Antibody replacements against a Bacillales SnoaL-like protein

A loop phenylalanine, lying right beside a proline, was the landmark of this site on a SnoaL-like domain-containing protein from Bacillales. The binder was an antibody Fv. Every structure here was modelled, and every effect on binding came from calculation, with no experiment behind it.

Target sequence: MSRSNQATPVLNPQDMNAAFAAAFNSGQIANLLALYEPDAVLMDHAGNEMRGTEAIRKALEQLLQIKGTMISTNVYCVLQGDLALLRAHFVIDTTAPDGSTTQLVGHTSEIVRKQLDGSWLYVIDHPFGADLLHHAG

Starting Fv: VH: QVQLVQSGAEVKKPGASVKVSCKAFGFIFTGDLIHWVRQAPGQGLEWVGWITIYNGDPRYAQKFQGRVTMTRDTSISTAYMELSRLRSDDTAVYYCARNFFFFGSGFDSWGQGTMVTVSS VL: DIQMTQSPSSVSASVGDRVTIACQASQYISDNLNWYQQRPGKAPQLLIYKADNLQSGVPSRFSGSGSGTDFTLTINSLQPEDFATYYCQQEIFFIGTFGGGTKLEIK

Folding the sequences together gives this model.
């Protein structure tokens, strides 16, 4: 019973973004935080860095206020030693309190690192790192 | 930093329509939302709705359902708000503003505003 | 629908004064409260997001506090450029409901 309350470790780096989606869908901040190294960096759309567990916690708590279901599909995984470069496409299907729906979408880039126990954690997470529609101006 | 530049002032008669544009300069991301907010003379700010940049899905305040249409053209980085069957109480400055869905950013960039005057 | 009530509707103050402006939500909004400054004839500008986070470039004399339903904007040591109208806004599910505004006037 001791493992029933613990997030499942991710053993293949290409599964990290699907694991993030599952953690988001659980609604539990602890499941999301378990995917990050303690000194990881989460990027916002403006290029600001949120470093470390507490800054990432605040950002992810805001994300969890979105009522919806996330699906994340990994596009590629480039492995080099104990690091992997990921790119994914995520969709959040949202429902507003009035019952209306919309999709929120991102195209990510991430660096994940293999841990001593064989699991993988985010080191750098940019949810919009591959997400540039147009350079205006 | 994103800069939002809106189309010029409009004078319309009751019953007409107006289409206001909002052009973005800088990087535009799939997660950006463009909001429209209006302000009648001497009054406060009133939210009209938003549109997603990714797929053009709009959401409108109940008051404007059936009269407002929001669109965007990503090829020229421009969002639009069209308001139909205009009345004198639609006279206001109409602002566009940018918000990002992921991190609770507030409306961190605003256009300069477009005055729409509805008079007989 | 969430209604936002600001008080006072106007306040007169002098340069150097400390001013507080209150905002109350009709229901629990956690920390999803933003503050804007609007100078006459200008678009609003974001000052504070998520109740107490200062927007980049905003002077440190501005601060926000509160959570739940009751929020406060504080301006310490007023400057001439601070005489403007201030709006609070709740931002739950990307629906931006604004308060009625507080006009800050020079005494």
């Amino acid at each position: 019973m001791s493992r029933s309350n613990q997030a499942t470790p991710v053993l293949n780096p290409q599964d990290m973004n699907a694991a993030f989606a599952a953690a988001f869908n659980s609604g539990q901040i602890a499941n999301l935080l378990a995917l990050y190294e303690p000194d990881a960096v989460l990027m916002d759309h403006a290029g600001n860095e949120m470093r470390g567990t507490e800054a990432i916690r605040k950002a992810l708590e805001q994300l969890l206020q979105i009522k919806g279901t996330m699906i994340s599909t990994n596009v590629y995984c480039v492995l080099q030693g104990d690091l992997a470069l990921l790119r994914a496409h995520f969709v959040i299907d949202t429902t507003a309190p009035d019952g209306s729906t919309t999709q929120l979408v991102g195209h990510t880039s991430e660096i994940v690192r293999k841990q001593l126990d064989g699991s993988w954690l985010y080191v750098i997470d940019h949810p919009f790192g591959a997400d540039l529609l147009h350079h205006a101006g | 930093q994103v800069q939002l530049v809106q189309s010029g002032a409009e004078v319309k008669k009751p019953g007409a329509s107006v289409k206001v544009s909002c052009k973005a300069f800088g990087f535009i991301f799939t997660g950006d939302l463009i909001h429209w907010v209006r302000q009648a003379p001497g009054q406060g700010l009133e939210w009209v709705g938003w549109i997603t940049i990714y797929n053009g899905d709009p959401r409108y305040a109940q008051k404007f359902q059936g009269r407002v249409t929001m669109t965007r053209d990503t090829s020229i980085s421009t969002a639009y708000m069209e308001l139909s069957r205009l009345r004198s109480d639609d006279t206001a400055v109409y602002y566009c503003a940018r918000n990002f869905f992921f991190f609770g950013s507030g409306f961190d960039s605003w256009g300069q505003g477009t005055m729409v005057t509805v008079s007989s | 629908d969430i209604q936002m009530t600001q008080s006072p509707s106007s306040v007169s103050a002098s340069v150097g004064d400390r001013v507080t402006i209150a905002c109350q939500a009709s229901q629990y909004i956690s920390d999803n409260l933003n503050w804007y400054q609007q100078r006459p004839g200008k678009a609003p500008q974001l000052l504070i997001y998520k109740a107490d986070n200062l927007q980049s470039g905003v002077p440190s004399r501005f601060s926000g506090s509160g959570s739940g339903t009751d929020f406060t904007l504080t301006i310490n040591s007023l400057q001439p450029e601070d005489f403007a109208t201030y709006y609070c806004q709740q931002e739950i599910f990307f629906i931006g409901t604004f308060g009625g505004g507080t006009k800050l006037e020079i005494k």

Numbering ran sequentially along each chain, without an antibody scheme, and residues marked heavy or light belonged to the binder. Each candidate was compared with the current lead, initially the starting Fv.

Candidate 1. When heavy phenylalanine 101 was changed to leucine, predicted binding went down. The original CDR-H3 ring had rested against target Ile66, Phe90, Leu104 and the landmark Phe128, whereas the leucine variant could not be placed reliably. Leucine kept the hydrophobic character, so the size or flat face of the ring probably mattered among those aromatic neighbours. The starting Fv remained the lead.

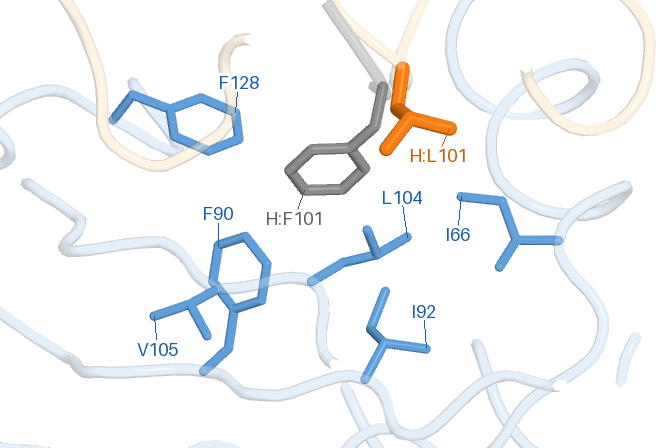
Heavy phenylalanine 101 to leucine, with the old side chain in gray, the new one in orange and target residues, including Phe90, Leu104 and Phe128, in blue. These views use one predicted model apiece and draw its polar contacts as dashes; the text follows the consensus of the predictions, so the two can differ.

Candidate 2. For this binder, heavy threonine 30 to tryptophan hindered modelled binding. This CDR-H1 threonine had hydrogen-bonded to target Asp131 and leaned on Leu133. No dependable pose emerged with tryptophan, which removed the hydroxyl and may have been too bulky beside that target loop. The replacement was dropped.

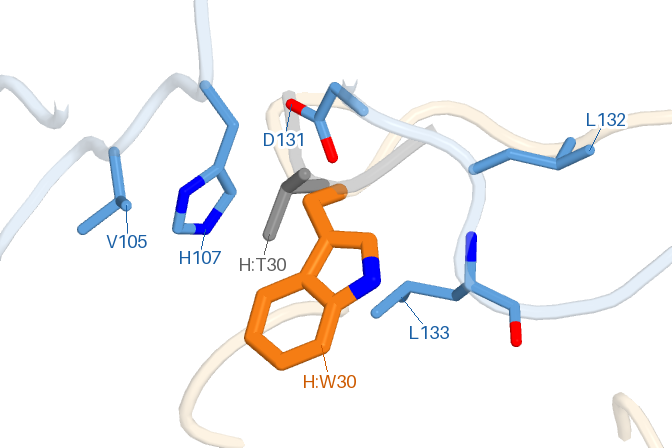
Heavy threonine 30 to tryptophan, overlaid on the earlier pose near target Val105, Asp131 and Leu133.

Candidate 3. Here was the deal with heavy phenylalanine 101 to arginine plus heavy phenylalanine 103 to valine: the variant was predicted to bind worse. Heavy Phe101 had occupied the patch around target Phe90 and Phe128, while heavy Phe103 had covered target Leu42, Asp44, Met50 and Ala59. The new binding arrangement was uncertain. A charge in the first patch or lost coverage of the second could have been responsible, and neither replacement was kept.

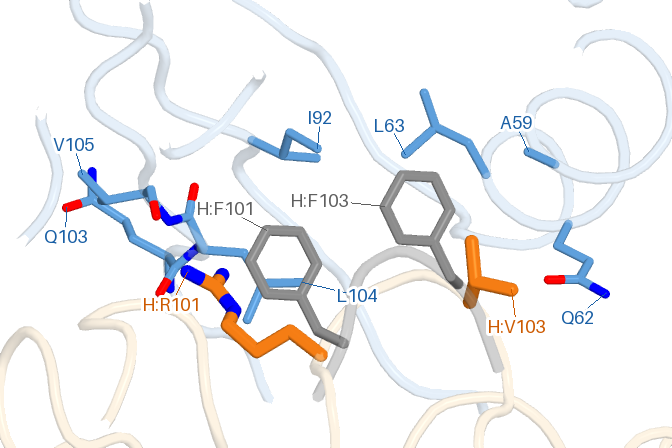
Heavy phenylalanine 101 to arginine and phenylalanine 103 to valine, overlaid on the earlier pose near target Ala59, Leu63 and Leu104.

Candidate 4. Scoring heavy arginine 59 to asparagine suggested poorer binding. The CDR-H2 arginine had hydrogen-bonded to target Ser100, and the variant gave no trustworthy contacts to compare. Asparagine could also donate hydrogen bonds, but plausibly lacked the reach to meet that strand. Arginine stayed.

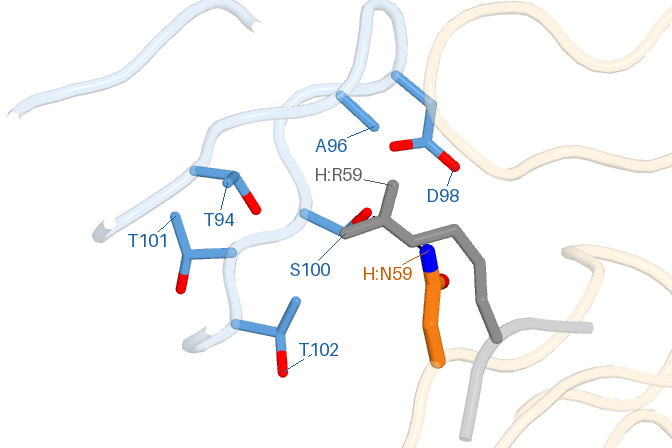
Heavy arginine 59 to asparagine beside target Thr94, Ser100 and Thr102.

Candidate 5. When heavy phenylalanine 103 was changed to leucine, computed binding fell. The model no longer settled on a clear pose. With this position changed alone, the likely reading was that a smaller aliphatic group could not span target Leu42, Met50 and Ala59 as the ring had. The current lead stood.

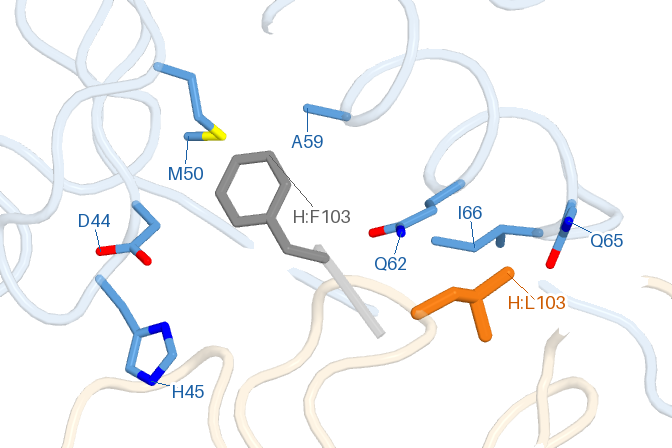
Heavy phenylalanine 103 to leucine, superimposed on the earlier pose near target Asp44, Met50 and Ala59.

Candidate 6. For this Fv, heavy phenylalanine 103 to aspartate hurt predicted binding. The ring's neighbours had been mostly nonpolar, along with target Asp44. Although the new geometry was unresolved, a carboxylate there would presumably have paid for shedding water while facing another negative charge. Phenylalanine was retained.

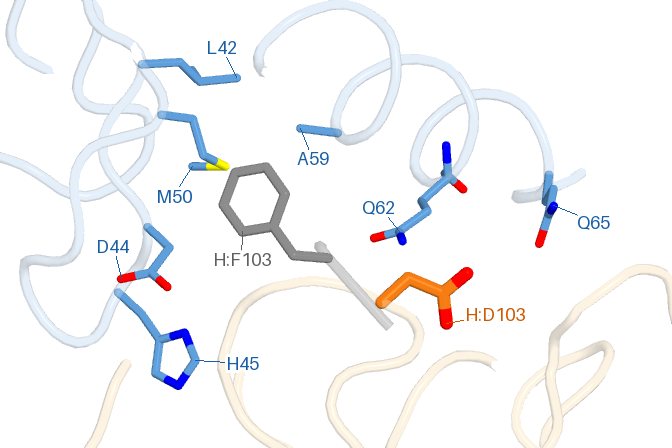
Heavy phenylalanine 103 to aspartate, superimposed on the earlier pose near target Leu42, Asp44 and Met50.

Candidate 7. As for the heavy threonine 30 to serine variant, it was predicted to bind better. Serine kept the hydrogen bond to target Asp131, engaged that residue through its own backbone too, and bonded to the backbone of target Val105. In CDR-H2, heavy Tyr54 gained a hydrogen bond to target His107, while heavy Asn55 and Asp57 bonded to the backbone of target Gln103. Removing the methyl group may have let both loops settle closer to that strand. This became the current lead.

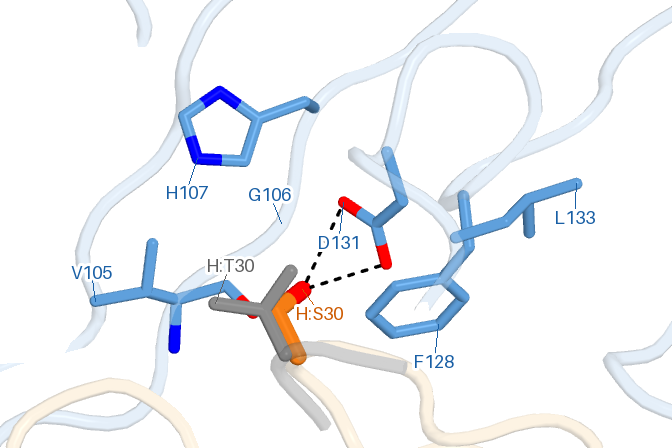
Heavy threonine 30 to serine among target Val105, His107 and Asp131.

Candidate 8. Scoring heavy serine 30 to tryptophan with heavy phenylalanine 101 to glutamate suggested far poorer binding. The pair removed the hydroxyl that had bonded to target Val105 and Asp131, and put an acid where a ring had met target Phe90 and Phe128. No convincing complex was modelled, and the cost could not be divided between the replacements. Both were discarded.

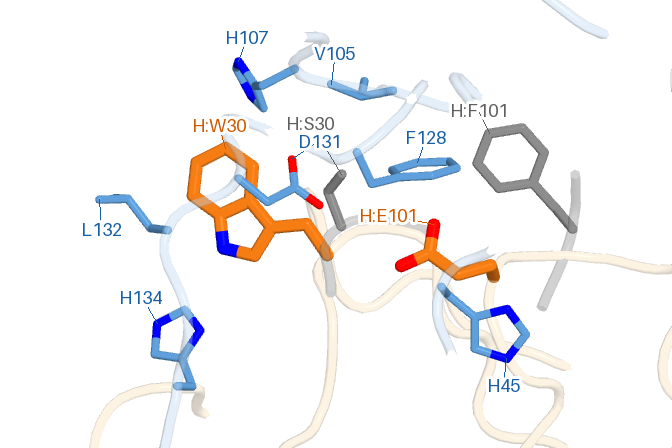
Heavy serine 30 to tryptophan and phenylalanine 101 to glutamate, overlaid on the earlier pose near target Val105, Phe128 and Asp131.

Candidate 9. With heavy phenylalanine 29 to serine and light lysine 50 to serine, predicted binding went up. Heavy Phe29 had contacted target His45, Asp131 and Leu133, of which serine kept only His45. Light Lys50, in CDR-L2, had hydrogen-bonded to the backbone of target Lys58, whereas its successor just grazed target Gln62. The backbone of heavy Thr74 gained a bond to target His134, but packing was lost between heavy Tyr54 and target His107, and between heavy Phe101 and target Ile66. These contacts did not readily explain the gain. Both serines entered the lead.

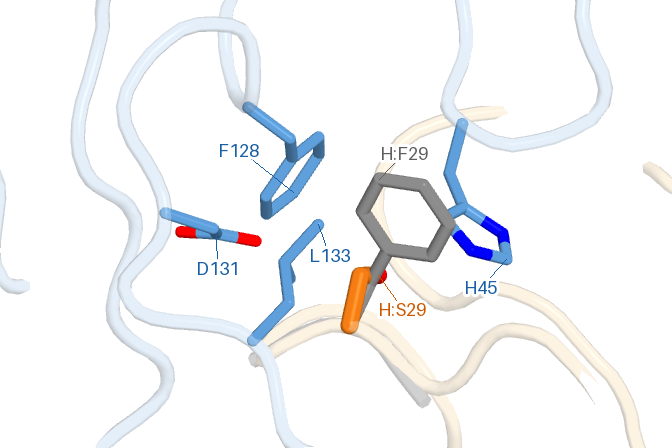
Heavy phenylalanine 29 to serine beside target His45, Asp131 and Leu133.

Candidate 10. For this binder, heavy phenylalanine 27 to glutamine plus light aspartate 52 to asparagine was roughly neutral for modelled binding. Both original residues had only brushed the target. Heavy Gln27 lay against target His135, and light Asn52 found no lasting partner. The heavy Tyr54 and Phe101 packing lost in candidate 9 returned while the heavy Thr74 bond disappeared, perhaps an even trade. The lead was unchanged.

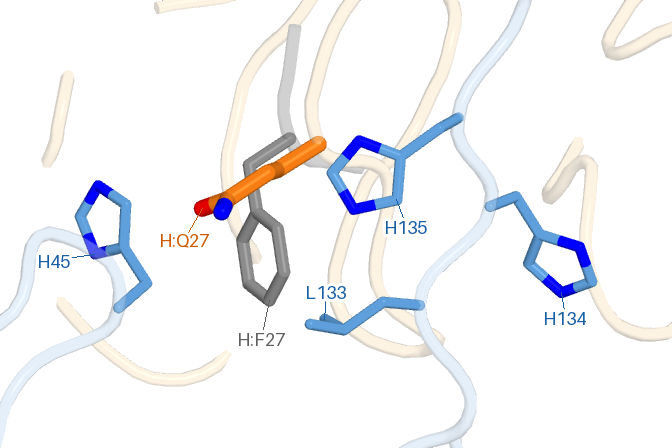
Heavy phenylalanine 27 to glutamine near target His45, Leu133 and His135.

Candidate 11. The story with heavy phenylalanine 102 to tyrosine plus heavy glycine 104 to alanine was better predicted binding. Tyrosine preserved the ring's contacts with target Leu63, Phe90, Pro127 and Phe128, and alanine sat against target Gln62, which glycine had scarcely reached. Heavy Phe103 picked up target Met43, although backbone bonds from heavy Gly26 and Thr74 were lost. The added methyl might have filled a gap or stiffened CDR-H3, but neither replacement was tested alone. Both were carried forward.

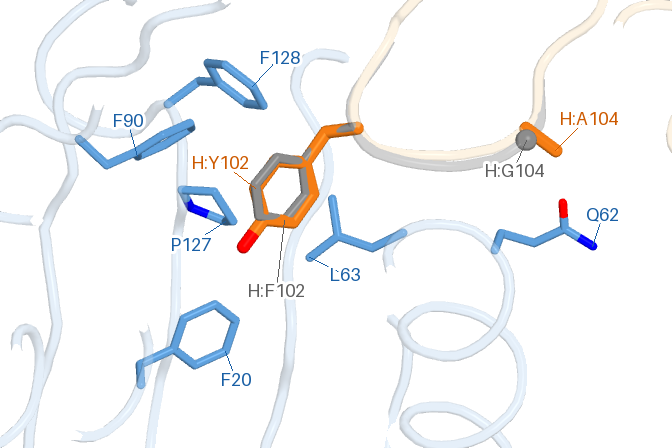
Heavy phenylalanine 102 to tyrosine and glycine 104 to alanine among target Gln62, Leu63, Phe90 and Phe128.

Candidate 12. Scoring heavy serine 105 to isoleucine suggested better binding. Serine had made no consistent contact, whereas isoleucine reached target His45, probably giving that ring a nonpolar surface to lie against. Heavy Phe27 also settled onto target His135, while heavy Phe103 let go of target Met43. This candidate took over as the current lead.

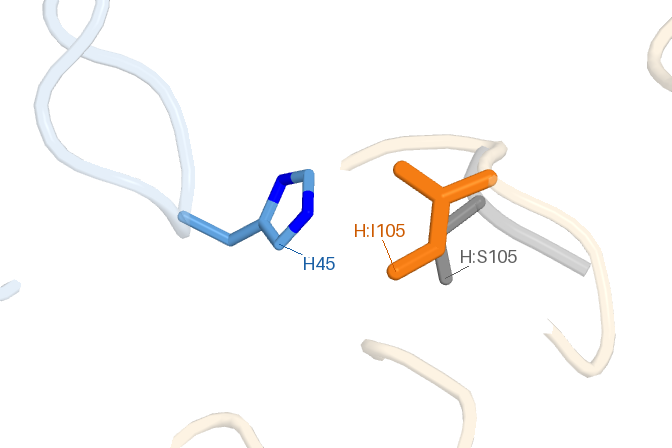
Heavy serine 105 to isoleucine next to target His45.

Candidate 13. With heavy arginine 59 to isoleucine and heavy phenylalanine 103 to arginine, computed binding dropped steeply. In the lead, heavy Arg59 had hydrogen-bonded to target Thr94 and Thr102, which an isoleucine side chain could not do. The other replacement put a charge where the ring had covered target Leu42 and Met50. Either could have hurt, and the pose was too uncertain to say more. The pair was left behind.

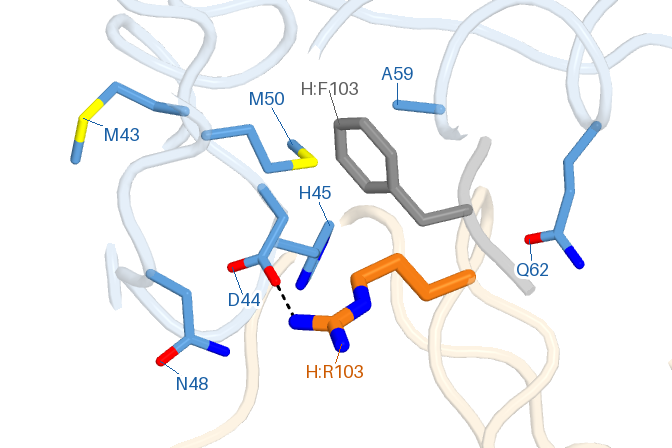
Heavy phenylalanine 103 to arginine near target Asp44, Met50 and Ala59.

Candidate 14. For this Fv, heavy glycine 26 to tyrosine plus heavy leucine 33 to serine greatly hindered predicted binding. Heavy Gly26 had only skimmed target His134, His135 and Ala136, and heavy Leu33 had hardly met target Leu104, so lost contacts explained little. The variant had no reliable placement. Losing glycine's flexibility or leucine's bulk might have reshaped CDR-H1, and neither replacement was adopted.

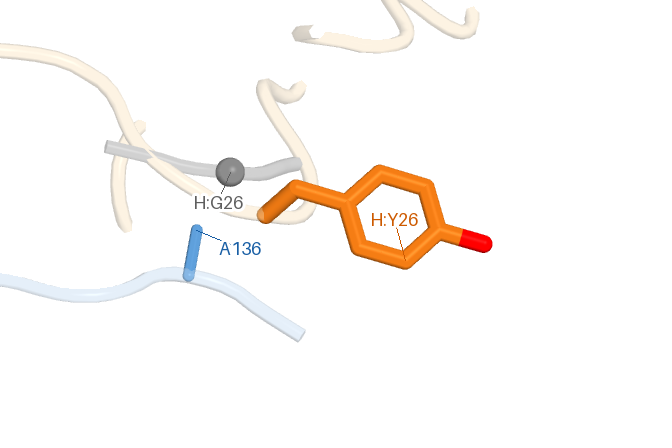
Heavy glycine 26 to tyrosine, overlaid on the earlier pose beside target Ala136.

The best design overall was candidate 12, which ranked far above the start in predicted binding and had a confidently modelled interface. It carried heavy Ser29, Ser30, Tyr102, Ala104 and Ile105, together with light Ser50.

Final Fv: VH: QVQLVQSGAEVKKPGASVKVSCKAFGFISSGDLIHWVRQAPGQGLEWVGWITIYNGDPRYAQKFQGRVTMTRDTSISTAYMELSRLRSDDTAVYYCARNFFYFAIGFDSWGQGTMVTVSS VL: DIQMTQSPSSVSASVGDRVTIACQASQYISDNLNWYQQRPGKAPQLLIYSADNLQSGVPSRFSGSGSGTDFTLTINSLQPEDFATYYCQQEIFFIGTFGGGTKLEIK

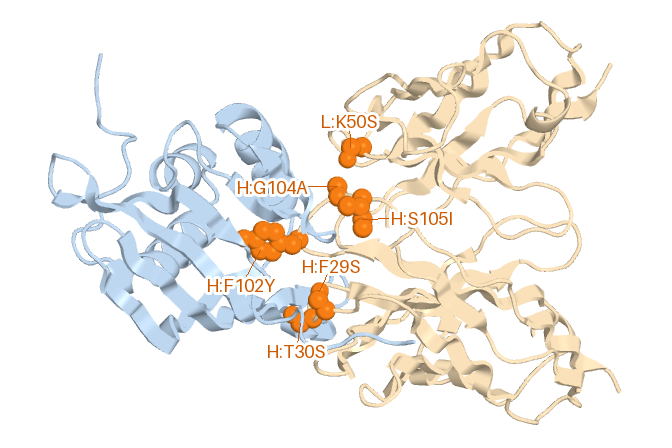
The whole final complex, with the target in pale blue, the binder in pale orange and side chains that differed from the start as orange spheres.

The predictions favored an aromatic run at heavy 100 to 103, facing the target's Phe90 and Phe128 region and its Leu42 and Met50 patch. Phenylalanine beat leucine at heavy 101 and 103, while either phenylalanine or tyrosine fitted heavy 102, the latter tested only alongside heavy Ala104. They also favored a nonpolar side chain at heavy 105 against target His45, a small hydroxyl at heavy 30 by target Val105 and Asp131, and a long hydrogen-bond donor at heavy 59. Light Asp31, Asn32, Phe93 and Phe94 completed the modelled interface around target Gln62 to Lys67, but were never varied.

The predictions counselled against tryptophan at heavy 30, shorter side chains at heavy 59, and smaller or charged residues at heavy 101 and 103, although several of those were seen only in pairs. Combining heavy Tyr26 with heavy Ser33 was also disfavored, despite how little target surface those positions had touched.